# A nanobody interface with a Legionellales sulfurtransferase

The starting design was a nanobody (VHH) modelled against a sulfurtransferase from a Legionellales bacterium, with all three complementarity-determining regions (CDRs) and part of the framework touching the target.

Target sequence: MIKEISSSEAYGILQESVDAVLIDVRTKMEYEYVGHPKDSIHIALKEPPEWKTFSSFVHDVSSLLKEKFPDVGDLPSIKIFLICRSGKRSSEAALLLEADGYKYLFNVYDGFEGDKNINGHRNLINGWRFSNLPWEQN

Starting nanobody: QVQLVESGGGLVQAGGSLRLSCAASGSVFRIHLAGWYRQAPGKQRELVAAITYDGTTDYADSVKGRFTLSRDNAKNTVYLQMNSLKPEDTAVYYCNVRLIDEYWGQGTQVTVSS

Backbone model:
């Protein structure tokens, strides 16, 4: 049900697909100040200080999809790509959407910043930015 | 649901070689990141080498040029070739793999005698 793909694989599919969306589930501060994938939509899964999954998350995704794809009669048929820092929050987000009946879910397992390297630094072994994919800051 | 089987540790003379293996079994679809950590008595656990699914490697400075990390994705197995071993390499070596969650091996002792 949920497909694990790299940032590069996700970008390739997103460029070729009409009924697809990339949702960044990181905090607002991460999205704004660390940066985010170009053309991504921000719907936070959780925020500090509570770090609890918002009960509204699935509803907010559904509302986004209705607004973005008004001519699509079957929302579960839309390809939903989920990204966070390094794959864990986005996996949780994908599981919530799967439980709500969404069928085409993709977890971007290396995330926006990727895994830490030997020195504890991100963006140096995998991830959206490491892969030189389009990104921006607000 | 994922089990790691480590092998290849033991006692070796300084200058010798060992090859560590770590095979993942169970509900394994894709290992996104795999590597080896080591912990010597009284020291903190340190990352020795890591390899991504696509084959990008990173090594601790202390092992560069001596250790080579590789993976066989079809067998879900990671290998650490350790050459030119030094007494300072003596430690318990732990396999670590990340799928969605992170999994650890039980550790294998490597002892390098002078």
């Amino acid at each position: 049900m949920i497909k694990e793909i790299s940032s590069s694989e996700a970008y390739g599919i997103l460029q070729e697909s009409v009924d697809a969306v990339l949702i960044d589930v990181r905090t607002k501060m991460e999205y704004e100040y660390v940066g985010h994938p170009k053309d991504s939509i921000h719907i936070a899964l959780k925020e500090p200080p509570e770090w609890k999954t918002f009960s509204s998350f699935v509803h907010d995704v559904s509302s986004l999809l209705k607004e973005k794809f008004p001519d699509v009669g079957d929302l579960p048929s839309i390809k939903i790509f989920l990204i966070c820092r390094s794959g864990k929050r986005s996996s949780e987000a994908a599981l919530l959407l799967e439980a709500d009946g969404y069928k085409y879910l993709f977890n971007v397992y290396d995330g926006f910043e990727g895994d830490k390297n030997i020195n504890g630094h991100r963006n140096l072994i995998n991830g959206w930015r490491f892969s030189n994919l389009p990104w921006e800051q607000n | 649901q994922v089990q790691l089987v480590e092998s290849g540790g033991g006692l070796v003379q300084a200058g010798g070689s060992l090859r560590l293996s770590c095979a993942a079994s169970g509900s394994v679809f894709r290992i996104h990141l795999a590597g080896w950590y080591r912990q010597a008595p009284g020291k903190q656990r340190e990352l020795v080498a890591a390899i991504t699914y696509d084959g990008t490697t990173d090594y601790a400075d202390s092992v560069k040029g001596r250790f080579t990390l590789s993976r066989d994705n079809a067998k879900n197995t990671v290998y650490l070739q350790m050459n030119s071993l030094k007494p300072e390499d003596t430690a318990v070596y732990y396999c670590n793999v990340r799928l969605i969650d992170e999994y650890w091996g039980q550790g294998t002792q490597v002892t390098v005698s002078s």

In CDR1, Arg30 formed a salt bridge with target Glu9 and lay against target Tyr109, His32 touched target Glu4 and Tyr109, and Leu33 rested on target Asp115. In CDR2, Thr52 met target Ile125 and Asn126, while Asp58 hydrogen-bonded to the backbone of target Ile118 and packed against that residue alongside framework Leu47 and Ala60. In CDR3, Arg98 paired with target Asp115 and hydrogen-bonded to the backbone of target Ser86 and Tyr109. Nearby, Ile100 touched target Glu4 and Ser91, and Asp101 formed a salt bridge with target Lys88.

Each step mutated the baseline, meaning the best nanobody so far, and was compared with it. All structures and binding outcomes here are predictions, unsupported by any experimental measurement. Residues are numbered sequentially along each chain, not by an antibody scheme.

## The loops facing target Tyr109, Asp115 and Ile118

The first step put phenylalanine in place of Tyr53 and asparagine in place of Asp58, both in CDR2, and predicted binding was greatly reduced. Tyr53 had only grazed target Tyr109, whereas Asp58 had bonded to the target backbone. The mutations removed a hydroxyl and a negative charge with little change of shape, but no reliable pose emerged to show which loss mattered.

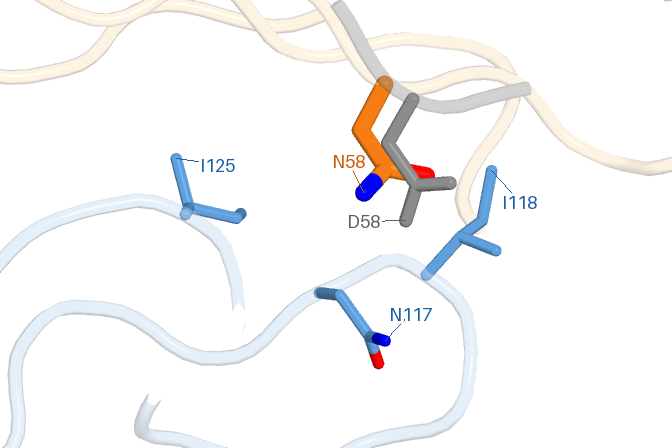
Asparagine (orange) in place of Asp58 (gray), with target Asn117, Ile118 and Ile125 in blue. Only one of the repeated predictions is pictured each time, with dashes for its possible hydrogen bonds; only those that persist from model to model count as bonds in the text.

Isoleucine in place of Leu33, combined with serine in place of Tyr53, also reduced predicted binding sharply. The variant could not be placed with confidence. Branching closer to the backbone may have disturbed the fit of residue 33 against target Asp115, although the loss of the ring at position 53 could equally have contributed.

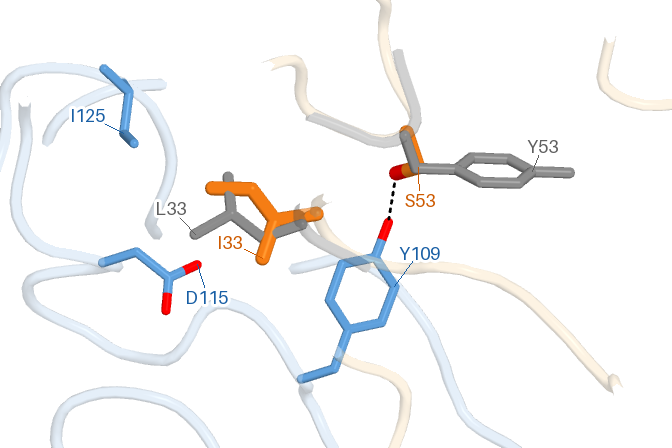
Isoleucine in place of Leu33 and serine in place of Tyr53, near target Tyr109, Asp115 and Ile125.

With valine in place of Asp58 as the only mutation, predicted binding was greatly reduced and the pose became uncertain. A valine side chain cannot accept a hydrogen bond, which suggests that nonpolar contact with target Ile118 was no substitute for the bond aspartate made to its backbone.

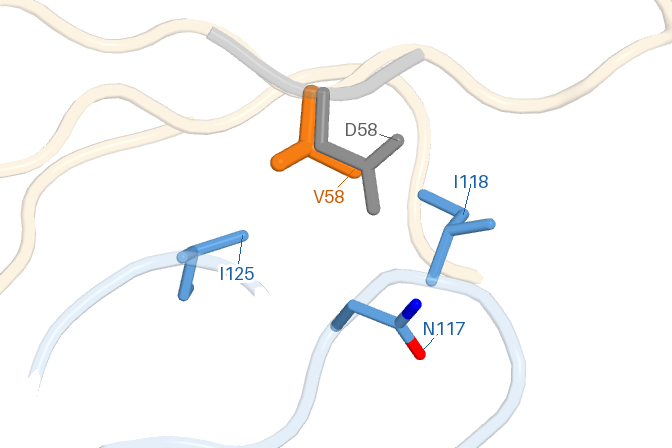
Valine in place of Asp58, laid onto the baseline pose beside target Asn117, Ile118 and Ile125.

The next step introduced isoleucine in place of Phe29 in CDR1 and glutamate in place of Asp54 in CDR2. Predicted binding improved, and both mutations entered the baseline. Neither original residue had made a steady contact, nor did Ile29, but the longer Glu54 just reached target Ser6 and Tyr109. The binder's Arg30 also gained a hydrogen bond to that tyrosine. A better fit around its ring may explain the gain, which cannot be assigned to either mutation alone.

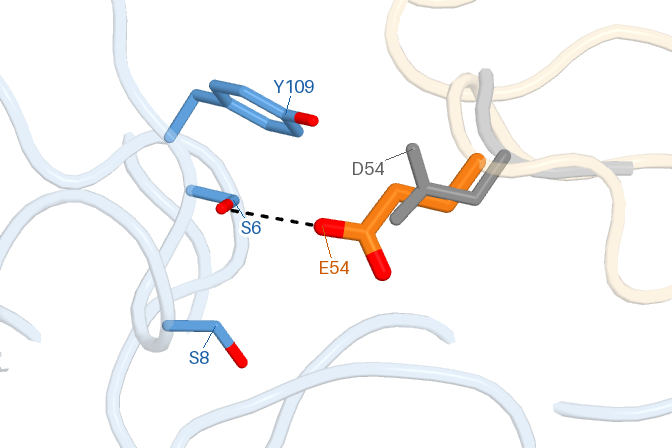
Glutamate in place of Asp54, with target Ser6, Ser8 and Tyr109.

Tyrosine in place of both Leu33 and Ile100 reduced predicted binding. Tyr33 kept the contact with target Asp115, reached target Ile125 and hydrogen-bonded to the backbone of target Lys116, while Tyr100 lay against target Ser91 as isoleucine had. However, the binder's Arg30 lost its hold on target Glu9 and Tyr109. The larger rings seem to have added local contacts at the expense of more valuable ones elsewhere, and neither was kept.

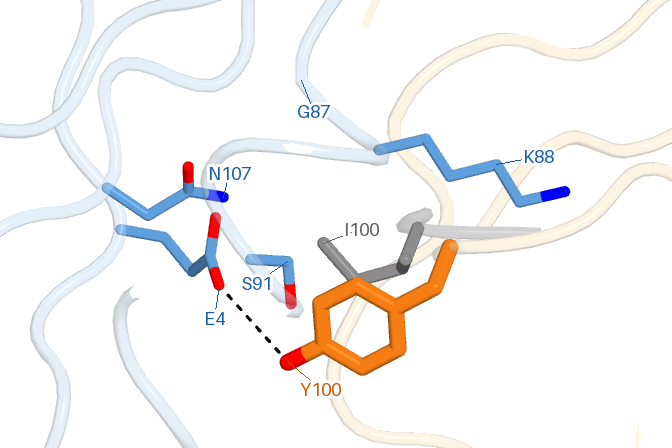
Tyrosine in place of Ile100, among target Glu4, Lys88, Ser91 and Asn107.

When tyrosine in place of Arg30 was paired with leucine in place of Asp58, predicted binding was severely reduced. No dependable pose was obtained. Tyrosine could not reproduce the salt bridge to target Glu9, nor leucine the hydrogen bond to target Ile118, so two separate polar attachments were probably lost together.

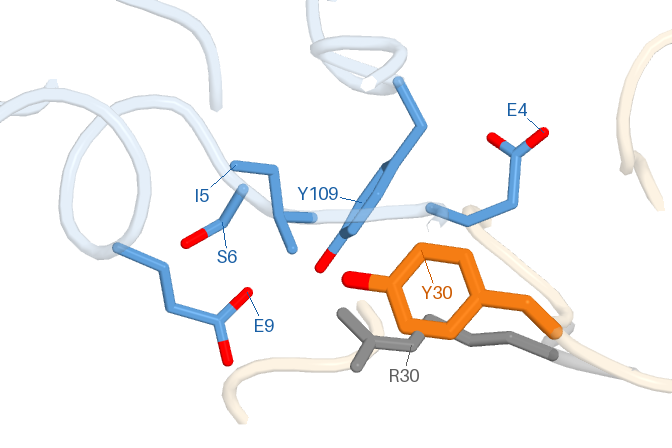
Tyrosine in place of Arg30, superimposed on the baseline pose near target Glu4, Glu9 and Tyr109.

## CDR3 and the patch around target Ile125

Valine in place of Thr52 and asparagine in place of Arg98 together reduced predicted binding greatly, leaving the orientation of the nanobody unresolved. Asparagine is neutral and much shorter than arginine, and was unlikely to bridge target Asp115 and the backbone of target Ser86 and Tyr109. Valine preserved the shape of threonine beside target Ile125 and Asn126 but lacked its hydroxyl, which may have added to the cost.

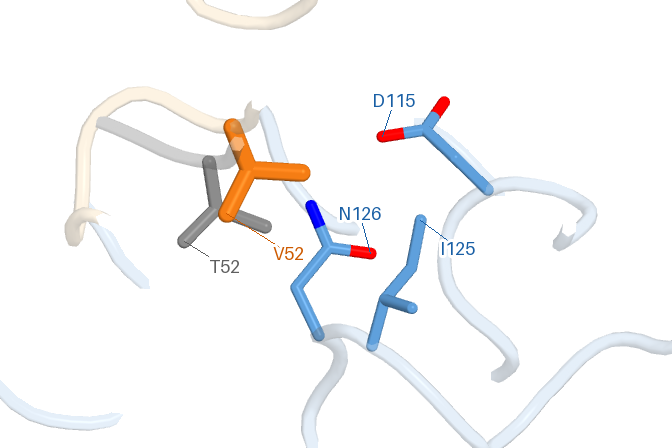
Valine in place of Thr52, with target Asp115, Ile125 and Asn126.

A single CDR3 mutation followed, leucine in place of Asp101, and predicted binding was strongly reduced. In this baseline Asp101 made only marginal contact with target Lys88, and the variant gave no trustworthy pose, so the contacts do not explain the size of the loss. Attraction between the opposite charges may have mattered even without close contact.

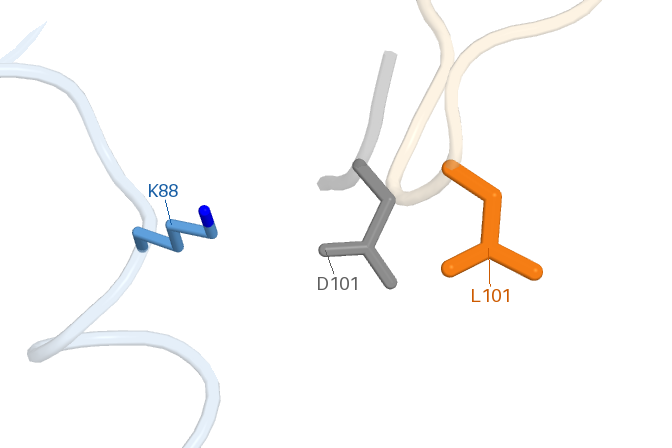
Leucine in place of Asp101, beside target Lys88.

Valine in place of Thr56 in CDR2, together with arginine in place of Ile100 in CDR3, improved predicted binding, and the pair was carried forward. Where threonine had only brushed target Ile125, valine packed against both Ile125 and Phe130, a nonpolar patch suited to its methyl groups. Arg100 retained the contact with target Ser91, added a hydrogen bond to it and formed a salt bridge with target Glu4. These gains apparently outweighed the loss of both hydrogen bonds from Arg98 to the target backbone and of the contact between Ala60 and target Ile118.

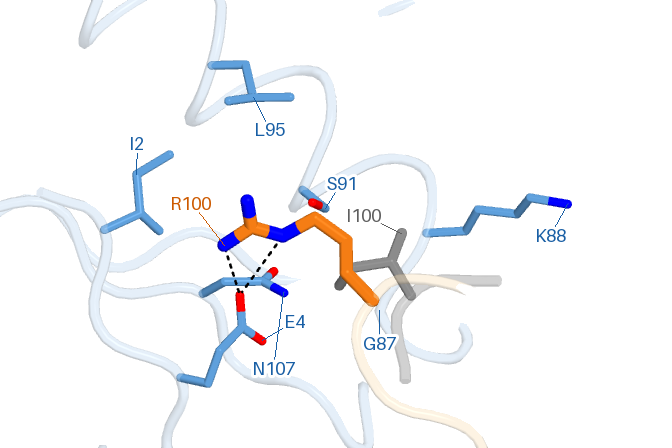
Arginine in place of Ile100, among target Glu4, Lys88, Ser91 and Leu95.

## CDR2 along the target loop from Asn117 to Asn126

With leucine in place of Tyr53 and glutamate in place of Asp58, predicted binding was greatly reduced. Leu53 settled against target Tyr109, while the binder's Arg30 lost its packing and hydrogen bond there. Glu58 still touched target Ile118 but hydrogen-bonded to target Asn117 instead, and Arg98 regained its bond to the backbone of target Ser86. Because the charge at position 58 was conserved, the loss may reflect the extra length of glutamate, the disturbance of Arg30, or both.

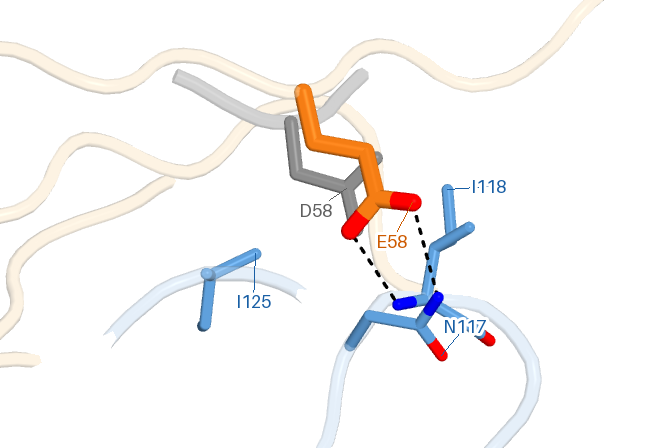
Glutamate in place of Asp58, with target Asn117, Ile118 and Ile125.

Methionine in place of Leu33 was then combined with tyrosine in place of Asp58. Predicted binding was again much reduced, and the complex could not be modelled reliably. A bulky phenol was unlikely to mimic a short carboxylate at the backbone of target Ile118, while the effect of methionine beside target Asp115 remained unknown.

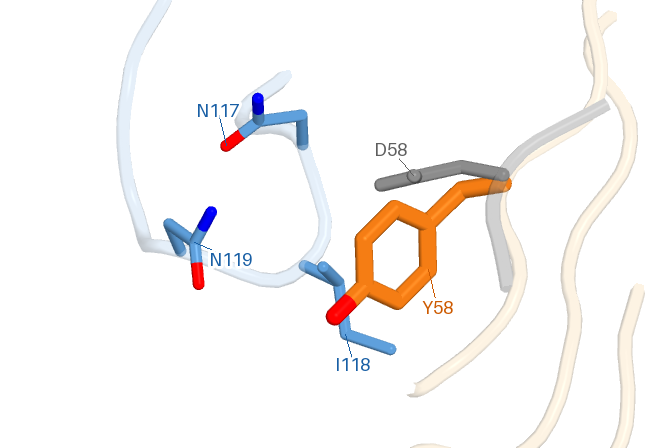
Tyrosine in place of Asp58, laid onto the baseline pose near target Asn117, Ile118 and Asn119.

Placing isoleucine in place of Thr52 and glutamate in place of Arg100 sharply reduced predicted binding. Although no convincing pose resulted, the charge reversal would be expected to turn a salt bridge with target Glu4 into a repulsion. Isoleucine also added nonpolar bulk where threonine had fitted against target Ile125 and Asn126.

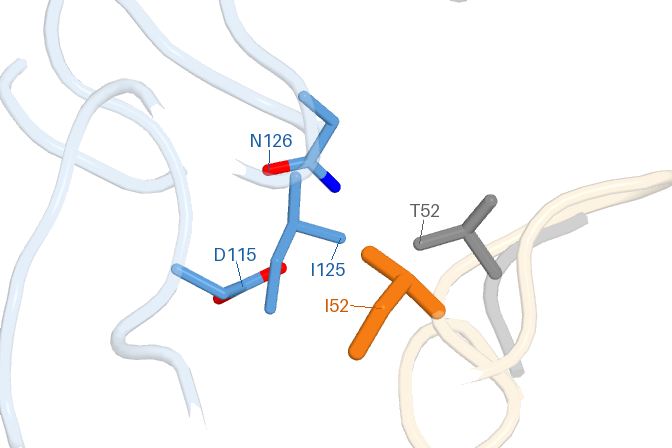
Isoleucine in place of Thr52, beside target Asp115, Ile125 and Asn126.

The following step, methionine in place of Thr52 with serine in place of Asp58, brought a large reduction in predicted binding and left the new contacts undefined. Serine can form hydrogen bonds, but it is uncharged and may have been too short to reach the backbone of target Ile118. Methionine may also have crowded target Ile125 and Asn126.

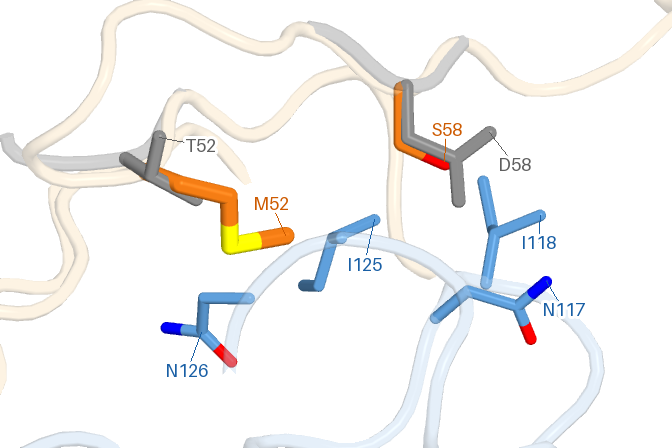
Methionine in place of Thr52 and serine in place of Asp58, superimposed on the baseline pose with target Asn117, Ile118, Ile125 and Asn126.

## CDR1 beside target Glu4 and Tyr109

Arginine in place of His32 in CDR1 and leucine in place of Tyr59 in CDR2 left predicted binding essentially unchanged. Arg32 stayed against target Tyr109 and traded contact with target Glu4 for a salt bridge with target Asp115, while the binder's Ile29 picked up a contact with that glutamate. Leu59, like tyrosine, merely skimmed target Ile118. The added salt bridge thus came with no net benefit, and the baseline was retained.

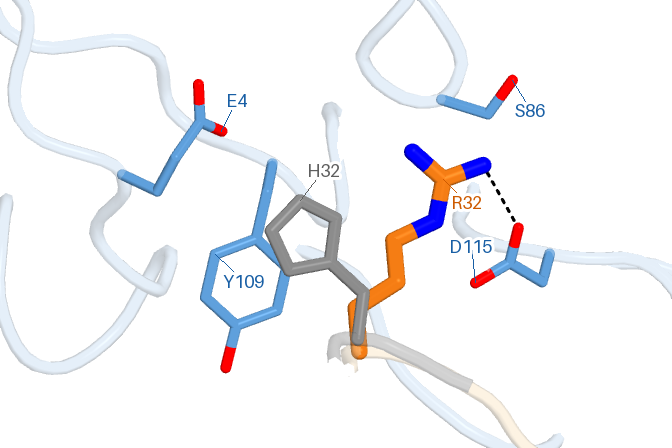
Arginine in place of His32, with target Glu4, Ser86, Tyr109 and Asp115.

For alanine in place of Leu33 with threonine in place of Tyr53, predicted binding was greatly reduced. Both side chains became smaller, plausibly withdrawing surface from target Asp115 and Tyr109, but the pose was too uncertain to confirm this.

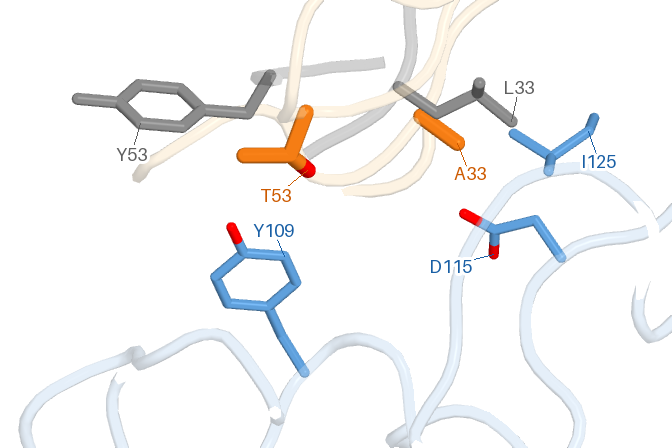
Alanine in place of Leu33 and threonine in place of Tyr53, near target Tyr109, Asp115 and Ile125.

Aspartate in place of Ile29, introduced alone, improved predicted binding and joined the baseline. Isoleucine had made no steady contact, and aspartate only grazed target Glu4, which carries the same charge. The contacts therefore do not account for the gain. One possibility is that a polar residue better suited this peripheral part of CDR1.

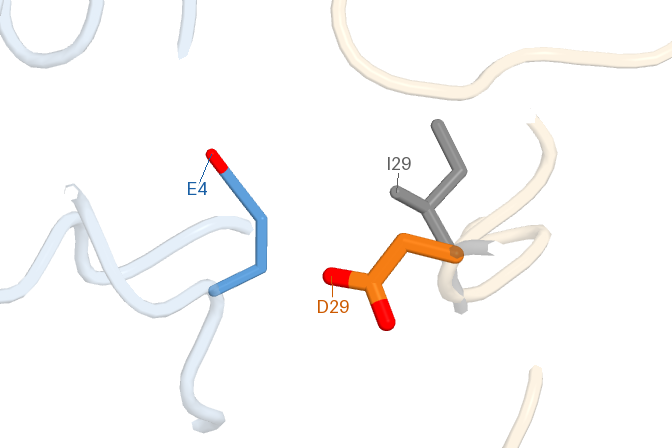
Aspartate in place of Ile29, beside target Glu4.

Phenylalanine in place of His32 was accompanied by isoleucine in place of Arg100, a return to the starting residue. Predicted binding improved, and both were kept. Phe32 touched target Glu4 and Tyr109 as histidine had. In the preceding baseline, Arg100 had no longer shown its polar bonds and simply rested on target Ser91, a contact that isoleucine preserved. Elsewhere, Arg98 recovered its hydrogen bond to the backbone of target Tyr109. That bond, or a less polar ring against the tyrosine, may have helped, but the two mutations were not tested separately.

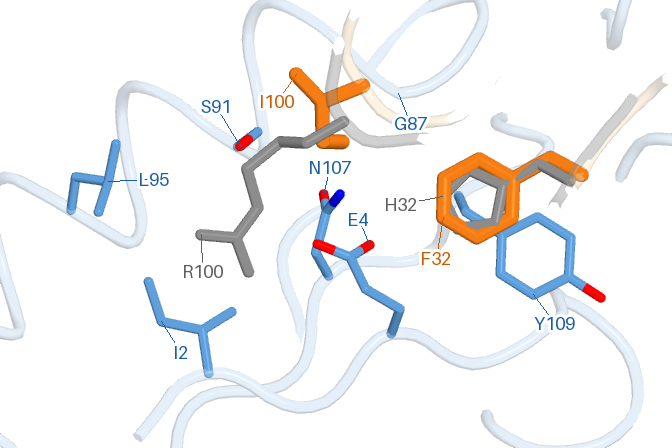
Isoleucine in place of Arg100 and phenylalanine in place of His32, among target Glu4, Ser91, Asn107 and Tyr109.

Leucine in place of Phe32, with glycine in place of Tyr59, reduced predicted binding greatly. Leu32 kept the contact with target Tyr109 but lost that with target Glu4, and position 59 remained at the fringe of target Ile118. Besides the missing ring at position 32, the flexibility of glycine may have loosened the binder's backbone next to Asp58.

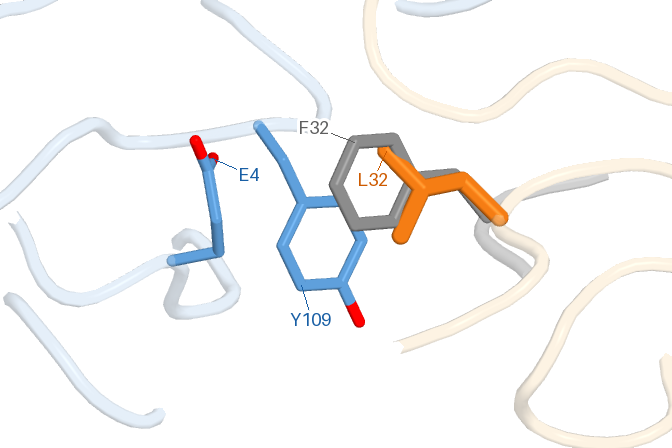
Leucine in place of Phe32, with target Glu4 and Tyr109.

## The interface as a whole

The best design carried aspartate in place of Phe29, phenylalanine in place of His32, glutamate in place of Asp54 and valine in place of Thr56. Its predicted binding was greatly improved over the start, and its interface was modelled with confidence.

Final nanobody: QVQLVESGGGLVQAGGSLRLSCAASGSVDRIFLAGWYRQAPGKQRELVAAITYEGVTDYADSVKGRFTLSRDNAKNTVYLQMNSLKPEDTAVYYCNVRLIDEYWGQGTQVTVSS

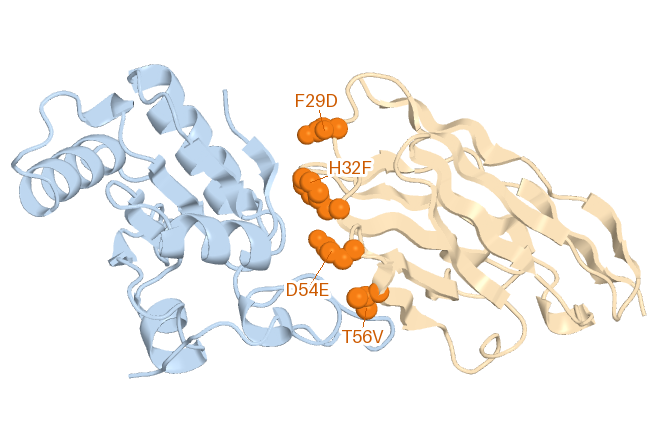
The whole final complex, with the target in pale blue, the binder in pale orange and the side chains that differ from the start as orange spheres.

The predictions favor a binder that meets this target with four well-placed charges: Arg30 for target Glu9, Arg98 for target Asp115, Asp101 for target Lys88, and Asp58 for the backbone of target Ile118. Single mutations support the two aspartates, whereas the case for the arginines rests on their contacts and on paired mutations. Around target Tyr109, the favored arrangement combines an aromatic ring at binder position 32 with hydrogen bonds from Arg30, Glu54 and Arg98. A small nonpolar residue at position 56 suits target Ile125 and Phe130, and aspartate is preferred to isoleucine at position 29. Position 100, facing target Ser91, accommodated either isoleucine or arginine.

The predictions argue most consistently against replacing Asp58, since no variant lacking it held up, even with asparagine or glutamate there. They also favor keeping the binder's Leu33, Thr52 and Tyr53 and avoiding glutamate at position 100 or glycine at position 59, although these were examined only in pairs. New contacts are best avoided when they come at the cost of the hold that Arg30 has on the target.